Interviewer: What is the target?

Designer: It is a DUF2251 domain-containing protein from Bacteroidota, and the sequence may be just one domain of it. The binder is a helical minibinder of 90 residues.

Interviewer: And the site?

Designer: It is a surface of strands and adjoining loops, mixing hydrophobic side chains with many acidic ones. All structures and outcomes here are computed, and none has been confirmed by experiment.

Interviewer: The target sequence is: MKMYIYEEEIFYPGKDIFIDSTADNENAVVFEDNEETGYFYAVERSDGLEILDALHIYNVKNIVDKDKPSTLKILWSEDESIALLSINDYYHAHFDFKSKAGYCRTGFPENGSWAKVKERELTDDLLESISKK

The starting binder, our first reference, is: LEELSQEEIEIVLEVVKEKVREKEGDEEKVEIVGETYEKYKEKGYSPTRLFFSLARAAAQIVHPDNLQDIFGADANGYLIGKELLKALSQ

Predicted starting complex, target first:
């Protein structure tokens, strides 16, 4: 499955940032660094603004290279059913809006009601299986 | 993303507090929601951004056993958005 870059931004972990990427359908994603944590959100816009899922990406206190810029990318599949978050060309999170699944490297937080998967850890095996679809 | 007004986010705040109170029965958790809102409002977050701060705070402080009851299968994002729509129509 081919992914297309929709957003590419330079940022510094721990410096406040809020970046959204809206598909042509009802779905969107948001990356936020609130100076304490980095989070990636799945959003639906059909009946106002709804947060479907939230994935913990990092704790700012654990980042060792805060004074160096990082490159954030938000990618979508051609049919806009899958979104990926990349930081410095490393995939950190994945939303699949068809299967209602969210995965991140931390596997945190525990799922609410939208995402049906029991284990939320994003692995290289999972990424490989997505690319073969 | 859609922009929320200050009036709209204040309604969402009270709805989130009410849901936490009803499902958790714990006023300290309600206070945490309110304190999180005020913390990020003081930092200058827009109403739309405060919506995300509230959703994250609520999701993190609810007992896992109650999460589905408060945020249901299609209700987590749906409930927050639908409660906003209900509040605006009154």
């Amino acid at each position: 499955m081919k992914m297309y870059i929709y957003e590419e931004e330079i940022f510094y972990p721990g410096k406040d940032i809020f970046i959204d990427s809206t598909a042509d359908n009802e779905n969107a994603v948001v990356f936020e660094d609130n100076e304490e944590t980095g989070y990636f959100y799945a959003v639906e816009r059909s009946d106002g603004l709804e947060i479907l899922d939230a994935l913990h990406i990092y704790n700012v206190k654990n980042i060792v290279d805060k004074d160096k810029p990082s490159t954030l990318k938000i990618l979508w599949s051609e049919d806009e059913s899958i979104a990926l978050l990349s930081i410095n060309d490393y995939y950190h999170a994945h939303f699949d809006f068809k299967s209602k699944a969210g995965y991140c490297r931390t596997g945190f937080p525990e799922n609410g009601s939208w995402a049906k998967v029991k284990e939320r850890e994003l692995t290289d095996d999972l990424l490989e299986s997505i690319s073969k679809k | 993303l859609e922009e929320l007004s200050q009036e709209e986010i204040e309604i969402v705040l009270e709805v989130v507090k009410e849901k936490v109170r009803e499902k958790e029965g714990d006023e300290e958790k309600v206070e945490i929601v309110g304190e999180t809102y005020e913390k990020y409002k003081e930092k200058g977050y827009s109403p739309t951004r405060l919506f995300f701060s509230l959703a994250r705070a609520a999701a993190q402080i609810v007992h896992p056993d109650n999460l589905q009851d408060i945020f249901g299968a299609d209700a987590n994002g749906y409930l927050i958005g639908k409660e906003l729509l209900k509040a605006l129509s009154q």

Each mutant is built on the reference, the best design so far, and compared with it. What happens with binder Arg49 to Tyr?

Designer: Predicted binding is much weaker. Arg49, on the binder's third helix, forms salt bridges with target Asp16 and Glu32, lies against Phe18 and hydrogen bonds to the Asp33 backbone. With tyrosine there is no reliable pose, probably because a neutral ring cannot replace those charge pairs.

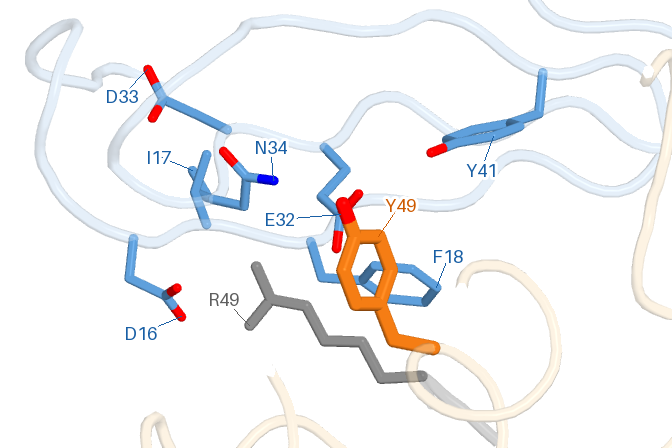
Arg49 to Tyr near target Asp16, Phe18 and Glu32, with the old side chain gray, the new one orange and target residues blue. These views use one predicted model apiece and draw its polar contacts as dashes; the text counts only contacts that most of the models share.

Interviewer: What about Arg49 to Met with Ala73 to Arg?

Designer: This mutant also has much weaker predicted binding and no dependable pose. Methionine is long and flexible like arginine, but uncharged. Ala73, on the fourth helix, has no stable target contact to lose, so I suspect position 49, though the pair cannot be separated.

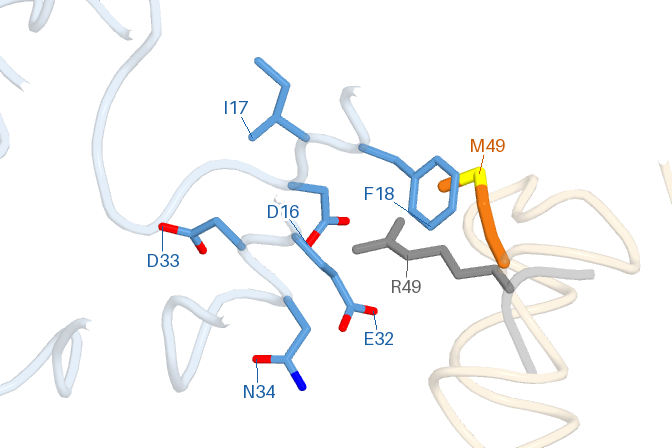
Arg49 to Met near target Asp16, Glu32 and Asp33.

Interviewer: And Phe51 to Leu with Phe52 to Gln?

Designer: Predicted binding weakens sharply. Both rings sit on the third helix: Phe51 rests on target Leu49 and Ile51, while Phe52 covers Phe18, Val30, Tyr41, Val43 and Ile51. Shrinking one and making the other polar plausibly strips that hydrophobic patch of its cover, and the binder's placement becomes uncertain.

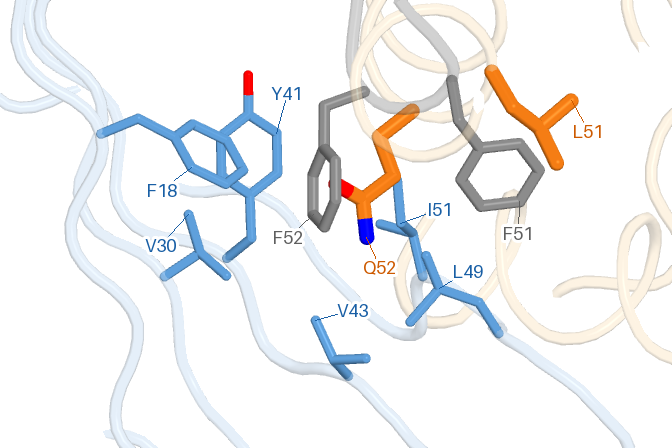
Phe51 to Leu and Phe52 to Gln by target Phe18, Val30, Tyr41, Leu49 and Ile51.

Interviewer: How does Arg49 to Tyr fare alongside Tyr78 to Ala?

Designer: Predicted binding is far weaker, with no trustworthy pose. Binder Tyr78, on the fourth helix, makes no lasting target contact in this reference. The substitution at 49 does similar damage alone, so we learn little about 78.

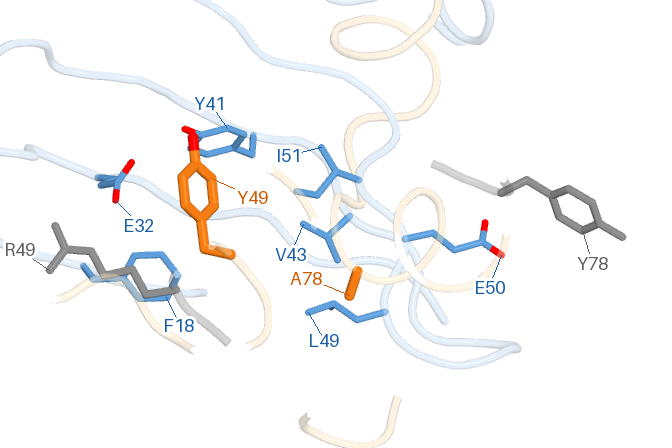
Arg49 to Tyr and Tyr78 to Ala with target Phe18, Glu32, Leu49 and Ile51.

Interviewer: What does Phe52 to Lys do alone?

Designer: It makes predicted binding much weaker, and no clear pose emerges. A positive charge might seem to suit an acidic target, but this position faces the hydrophobic patch around target Val30 and Val43. Lysine likely loses the ring's packing and is costly to bury.

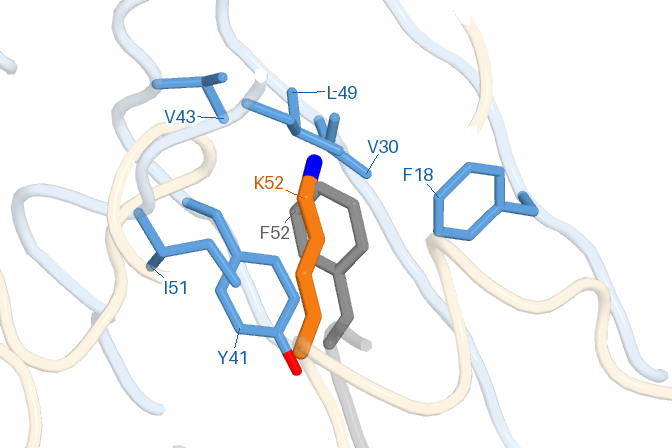
Phe52 to Lys facing target Phe18, Val30, Tyr41, Val43 and Ile51.

Interviewer: Take Leu1 to His with Lys43 to Tyr.

Designer: Predicted binding is much weaker, without a credible pose. Leu1, at the binder's tip, leans on target Phe18 and Asp20. Lys43, on the second helix, pairs with target Glu35 and hydrogen bonds to the Asn34 backbone. Losing either the hydrophobic contact or the charge could be responsible.

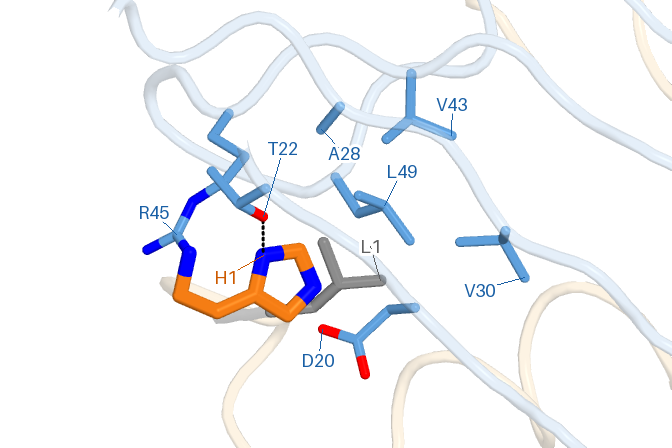
Leu1 to His near target Asp20, Thr22, Val30 and Val43.

Interviewer: What about Gly81 to Ala?

Designer: Predicted binding is much stronger, and this mutant becomes the reference. Gly81, on the fourth helix, only grazes target Leu49 and Glu50, and alanine has no consistent contact at all. The pose shifts, however: binder Tyr78 gains contact with target Leu49, while binder Arg56 loses its hydrogen bond to Thr37. Alanine favors helices more than glycine does, so it may act indirectly by steadying this one.

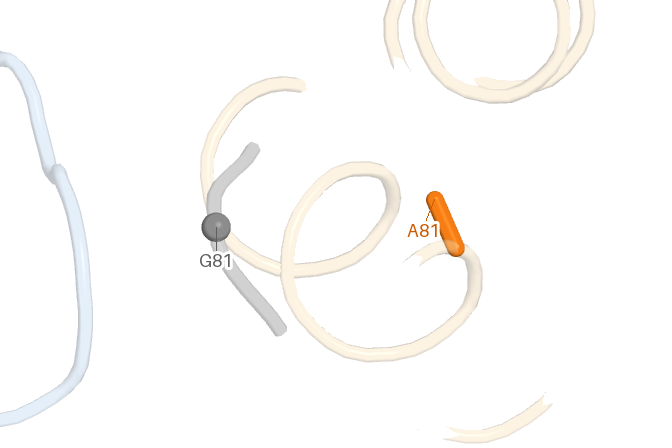
Gly81 to Ala, with no target residue close enough to be drawn.

Interviewer: And Gly72 to Ser, on the same helix?

Designer: Here predicted binding is far weaker. Glycine has no regular target contact, and serine just brushes target Glu50. Binder Pro64 loses its contact with Glu110, though Arg49 gains a hydrogen bond to the Ile17 backbone. Space may be tight, but the contacts do not explain so large a drop.

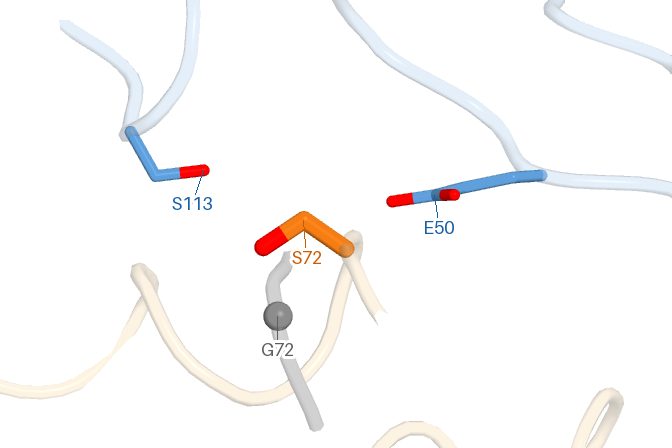
Gly72 to Ser near target Glu50 and Ser113.

Interviewer: How about Arg49 to Val with Tyr78 to Glu?

Designer: The pair gives much weaker predicted binding and no reliable pose. Valine cannot form the salt bridges to target Asp16 and Glu32. Tyr78 now rests on target Gly48 and Leu49, so glutamate trades that ring for a negative charge near an acidic loop. Both may contribute.

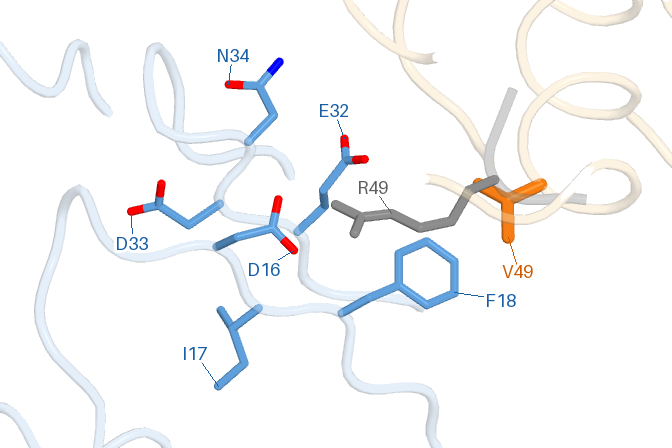
Arg49 to Val near target Asp16, Phe18 and Glu32.

Interviewer: And Tyr78 to Leu by itself?

Designer: Predicted binding is plainly weaker. Where tyrosine lies against target Gly48 and Leu49, leucine hardly reaches Leu49. Binder Arg56 regains its hydrogen bond to Thr37, apparently without compensating. Position 78 seems to need reach as well as hydrophobic character.

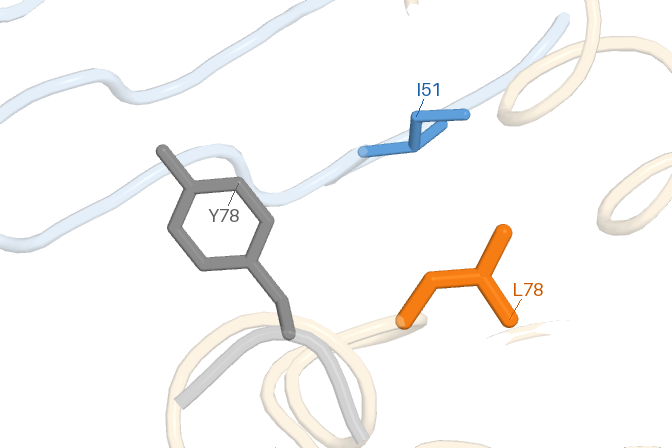
Tyr78 to Leu near target Ile51.

Interviewer: What happens with Arg49 to Asn plus Ala55 to Asn?

Designer: Predicted binding weakens greatly, and the pose is uncertain. Asparagine can hydrogen bond, but it lacks arginine's length and charge. At 55, on the third helix, it puts a larger polar group where alanine meets target Ile51. Their separate effects are unknown.

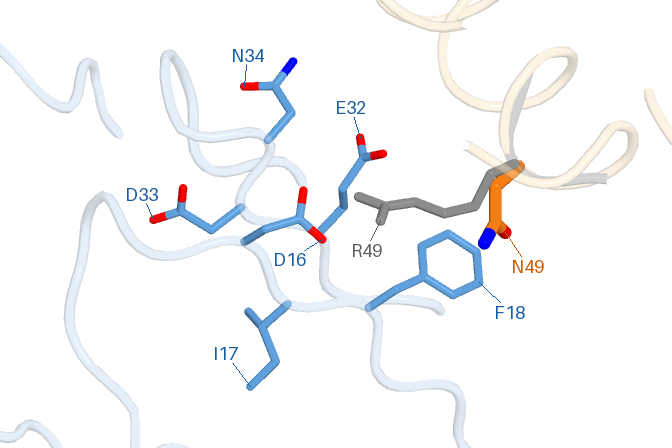
Arg49 to Asn near target Asp16, Glu32 and Asp33.

Interviewer: What about Glu42 to Lys with Asp74 to Met?

Designer: Predicted binding is far stronger, so both substitutions join Ala81 in the reference. Position 42, on the second helix, has no stable target contact before or after. On the fourth helix, Asp74 has none either, and methionine lightly touches target Ile51. Binder Phe71 gains contact with target Leu52 and Asp53, and Arg56 swaps Tyr41 for Asn34. Removing two negative charges and adding a positive one may suit this acidic surface, but neither substitution can be credited alone.

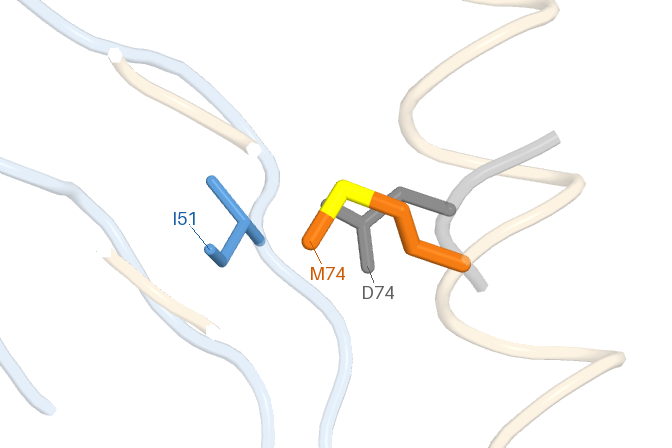
Asp74 to Met near target Ile51.

Interviewer: And Ala55 to Glu?

Designer: That leaves predicted binding much weaker. Glutamate still meets target Ile51, but brings bulk and charge to a hydrophobic spot, which may disturb the fit. Binder Lys43 and Arg56 lose contacts with target Asn34, and Pro64 leaves Glu110, although Arg49 picks up contacts with Ile17 and Glu32.

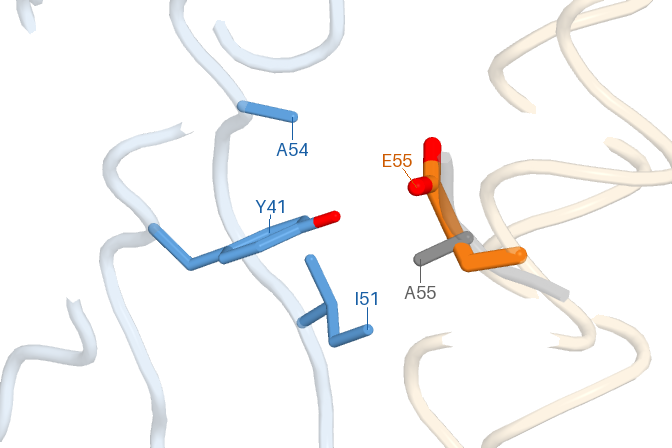
Ala55 to Glu among target Tyr41, Ile51 and Ala54.

Interviewer: How do Arg49 to Trp and Phe51 to Trp do together?

Designer: Predicted binding is far weaker, with no dependable pose. Tryptophan at 49 gives up both salt bridges, and at 51 it may crowd target Leu49 and Ile51. Every mutant lacking Arg49 fares this way, so I cannot blame the larger ring at 51.

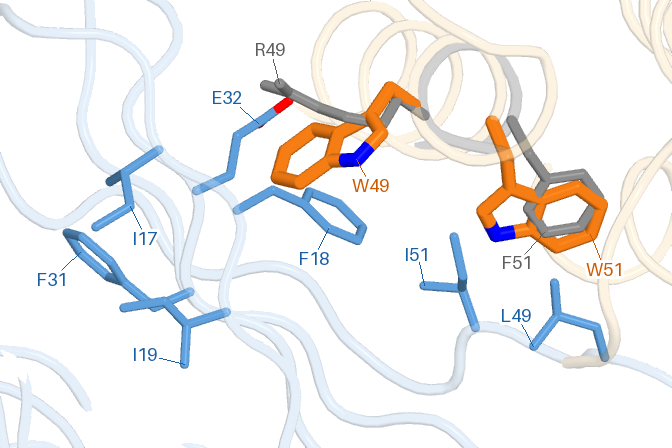
Arg49 to Trp and Phe51 to Trp near target Phe18, Glu32, Leu49 and Ile51.

Interviewer: What about Ala75 to Thr?

Designer: Predicted binding is about the same, so the reference stays. Either side chain rests on target Glu50 from the fourth helix. Binder Glu2 gains contact with Gly48 while Leu79 loses Asp47. There seems to be room for a slightly larger residue, without clear benefit.

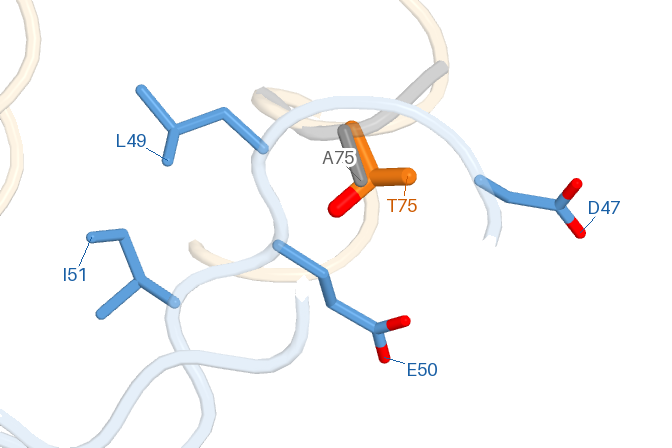
Ala75 to Thr near target Asp47, Leu49 and Glu50.

Interviewer: And Phe51 to Met?

Designer: Predicted binding is essentially unchanged, and Phe51 is kept. Methionine holds on to target Leu49 but loses Ile51. Elsewhere, binder Glu2, Tyr45 and Arg49 gain packing, while Glu2 and Arg56 lose salt bridges and Lys43 a hydrogen bond. A flexible hydrophobic side chain appears sufficient here.

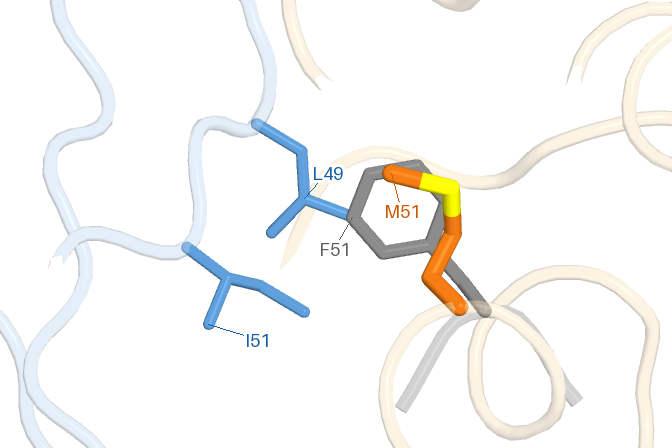
Phe51 to Met beside target Leu49 and Ile51.

Interviewer: What comes of Glu2 to Leu with Phe71 to Tyr?

Designer: Weaker predicted binding. Glu2, at the binder's tip, forms a salt bridge with target Arg45, whereas leucine sits against Gly48. Phe71, on the fourth helix, spans target Ile51, Leu52, Asp53 and Ala54, but tyrosine keeps only Ile51. Binder Tyr78 also loses Leu49, and Lys43 and Arg56 lose Asn34. The added hydroxyl may displace the ring, though neither substitution is isolated.

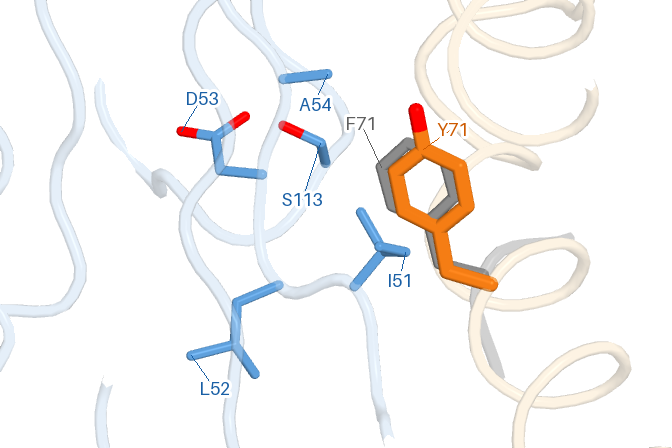
Phe71 to Tyr along target Ile51, Leu52, Asp53 and Ala54.

Interviewer: And Glu2 to Lys with Leu4 to Arg?

Designer: Predicted binding barely changes, and neither is carried forward. Lysine gives up the bridge to target Arg45 and just skims Asp47. Leu4 only grazes target Leu49, whereas arginine hydrogen bonds to the Asp47 backbone. Binder Leu1 and Leu79 gain contacts, and Phe71 loses Leu52. The Glu2 bridge looks dispensable, at least in this combination.

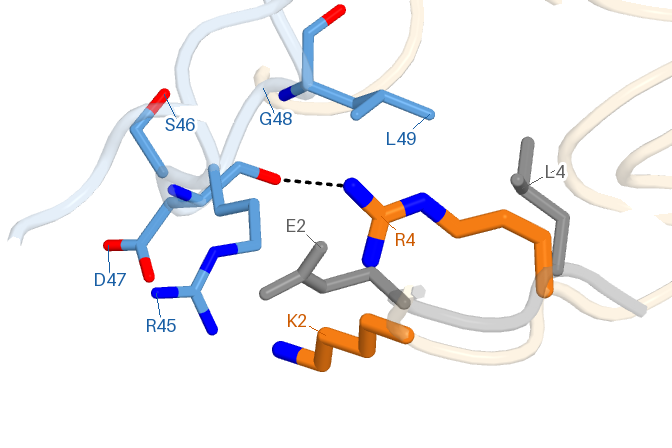
Glu2 to Lys and Leu4 to Arg by target Arg45, Asp47 and Leu49.

Interviewer: Which design is best overall?

Designer: The one carrying Gly81 to Ala, Glu42 to Lys and Asp74 to Met. Its predicted binding is much stronger than the starting binder's, and its modelled interface is confident. Its sequence is: LEELSQEEIEIVLEVVKEKVREKEGDEEKVEIVGETYEKYKKKGYSPTRLFFSLARAAAQIVHPDNLQDIFGAMANGYLIAKELLKALSQ

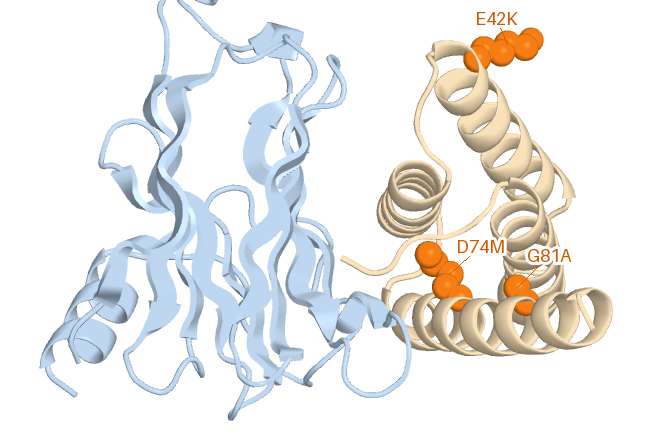
The final complex, with the target pale blue, the binder pale orange and side chains that differ from the start as orange spheres.

Interviewer: So what does this target want from a binder?

Designer: The predictions favor arginine at binder position 49, pairing with target Asp16 and Glu32, and phenylalanine at 52, covering the hydrophobic patch. Beside them, they favor phenylalanine or methionine at 51 and a small nonpolar residue at 55. Along the fourth helix they favor glycine at 72, tyrosine at 78, alanine at 81 and, less certainly, phenylalanine at 71. Lys42 and Met74 are favored as a pair, and Leu1 and Lys43 are best retained, since replacing them together is costly. Positions 2, 4 and 75 allow some latitude. The predictions argue against a neutral residue at 49, a charge at 52 or 55, serine at 72 and a shorter side chain at 78.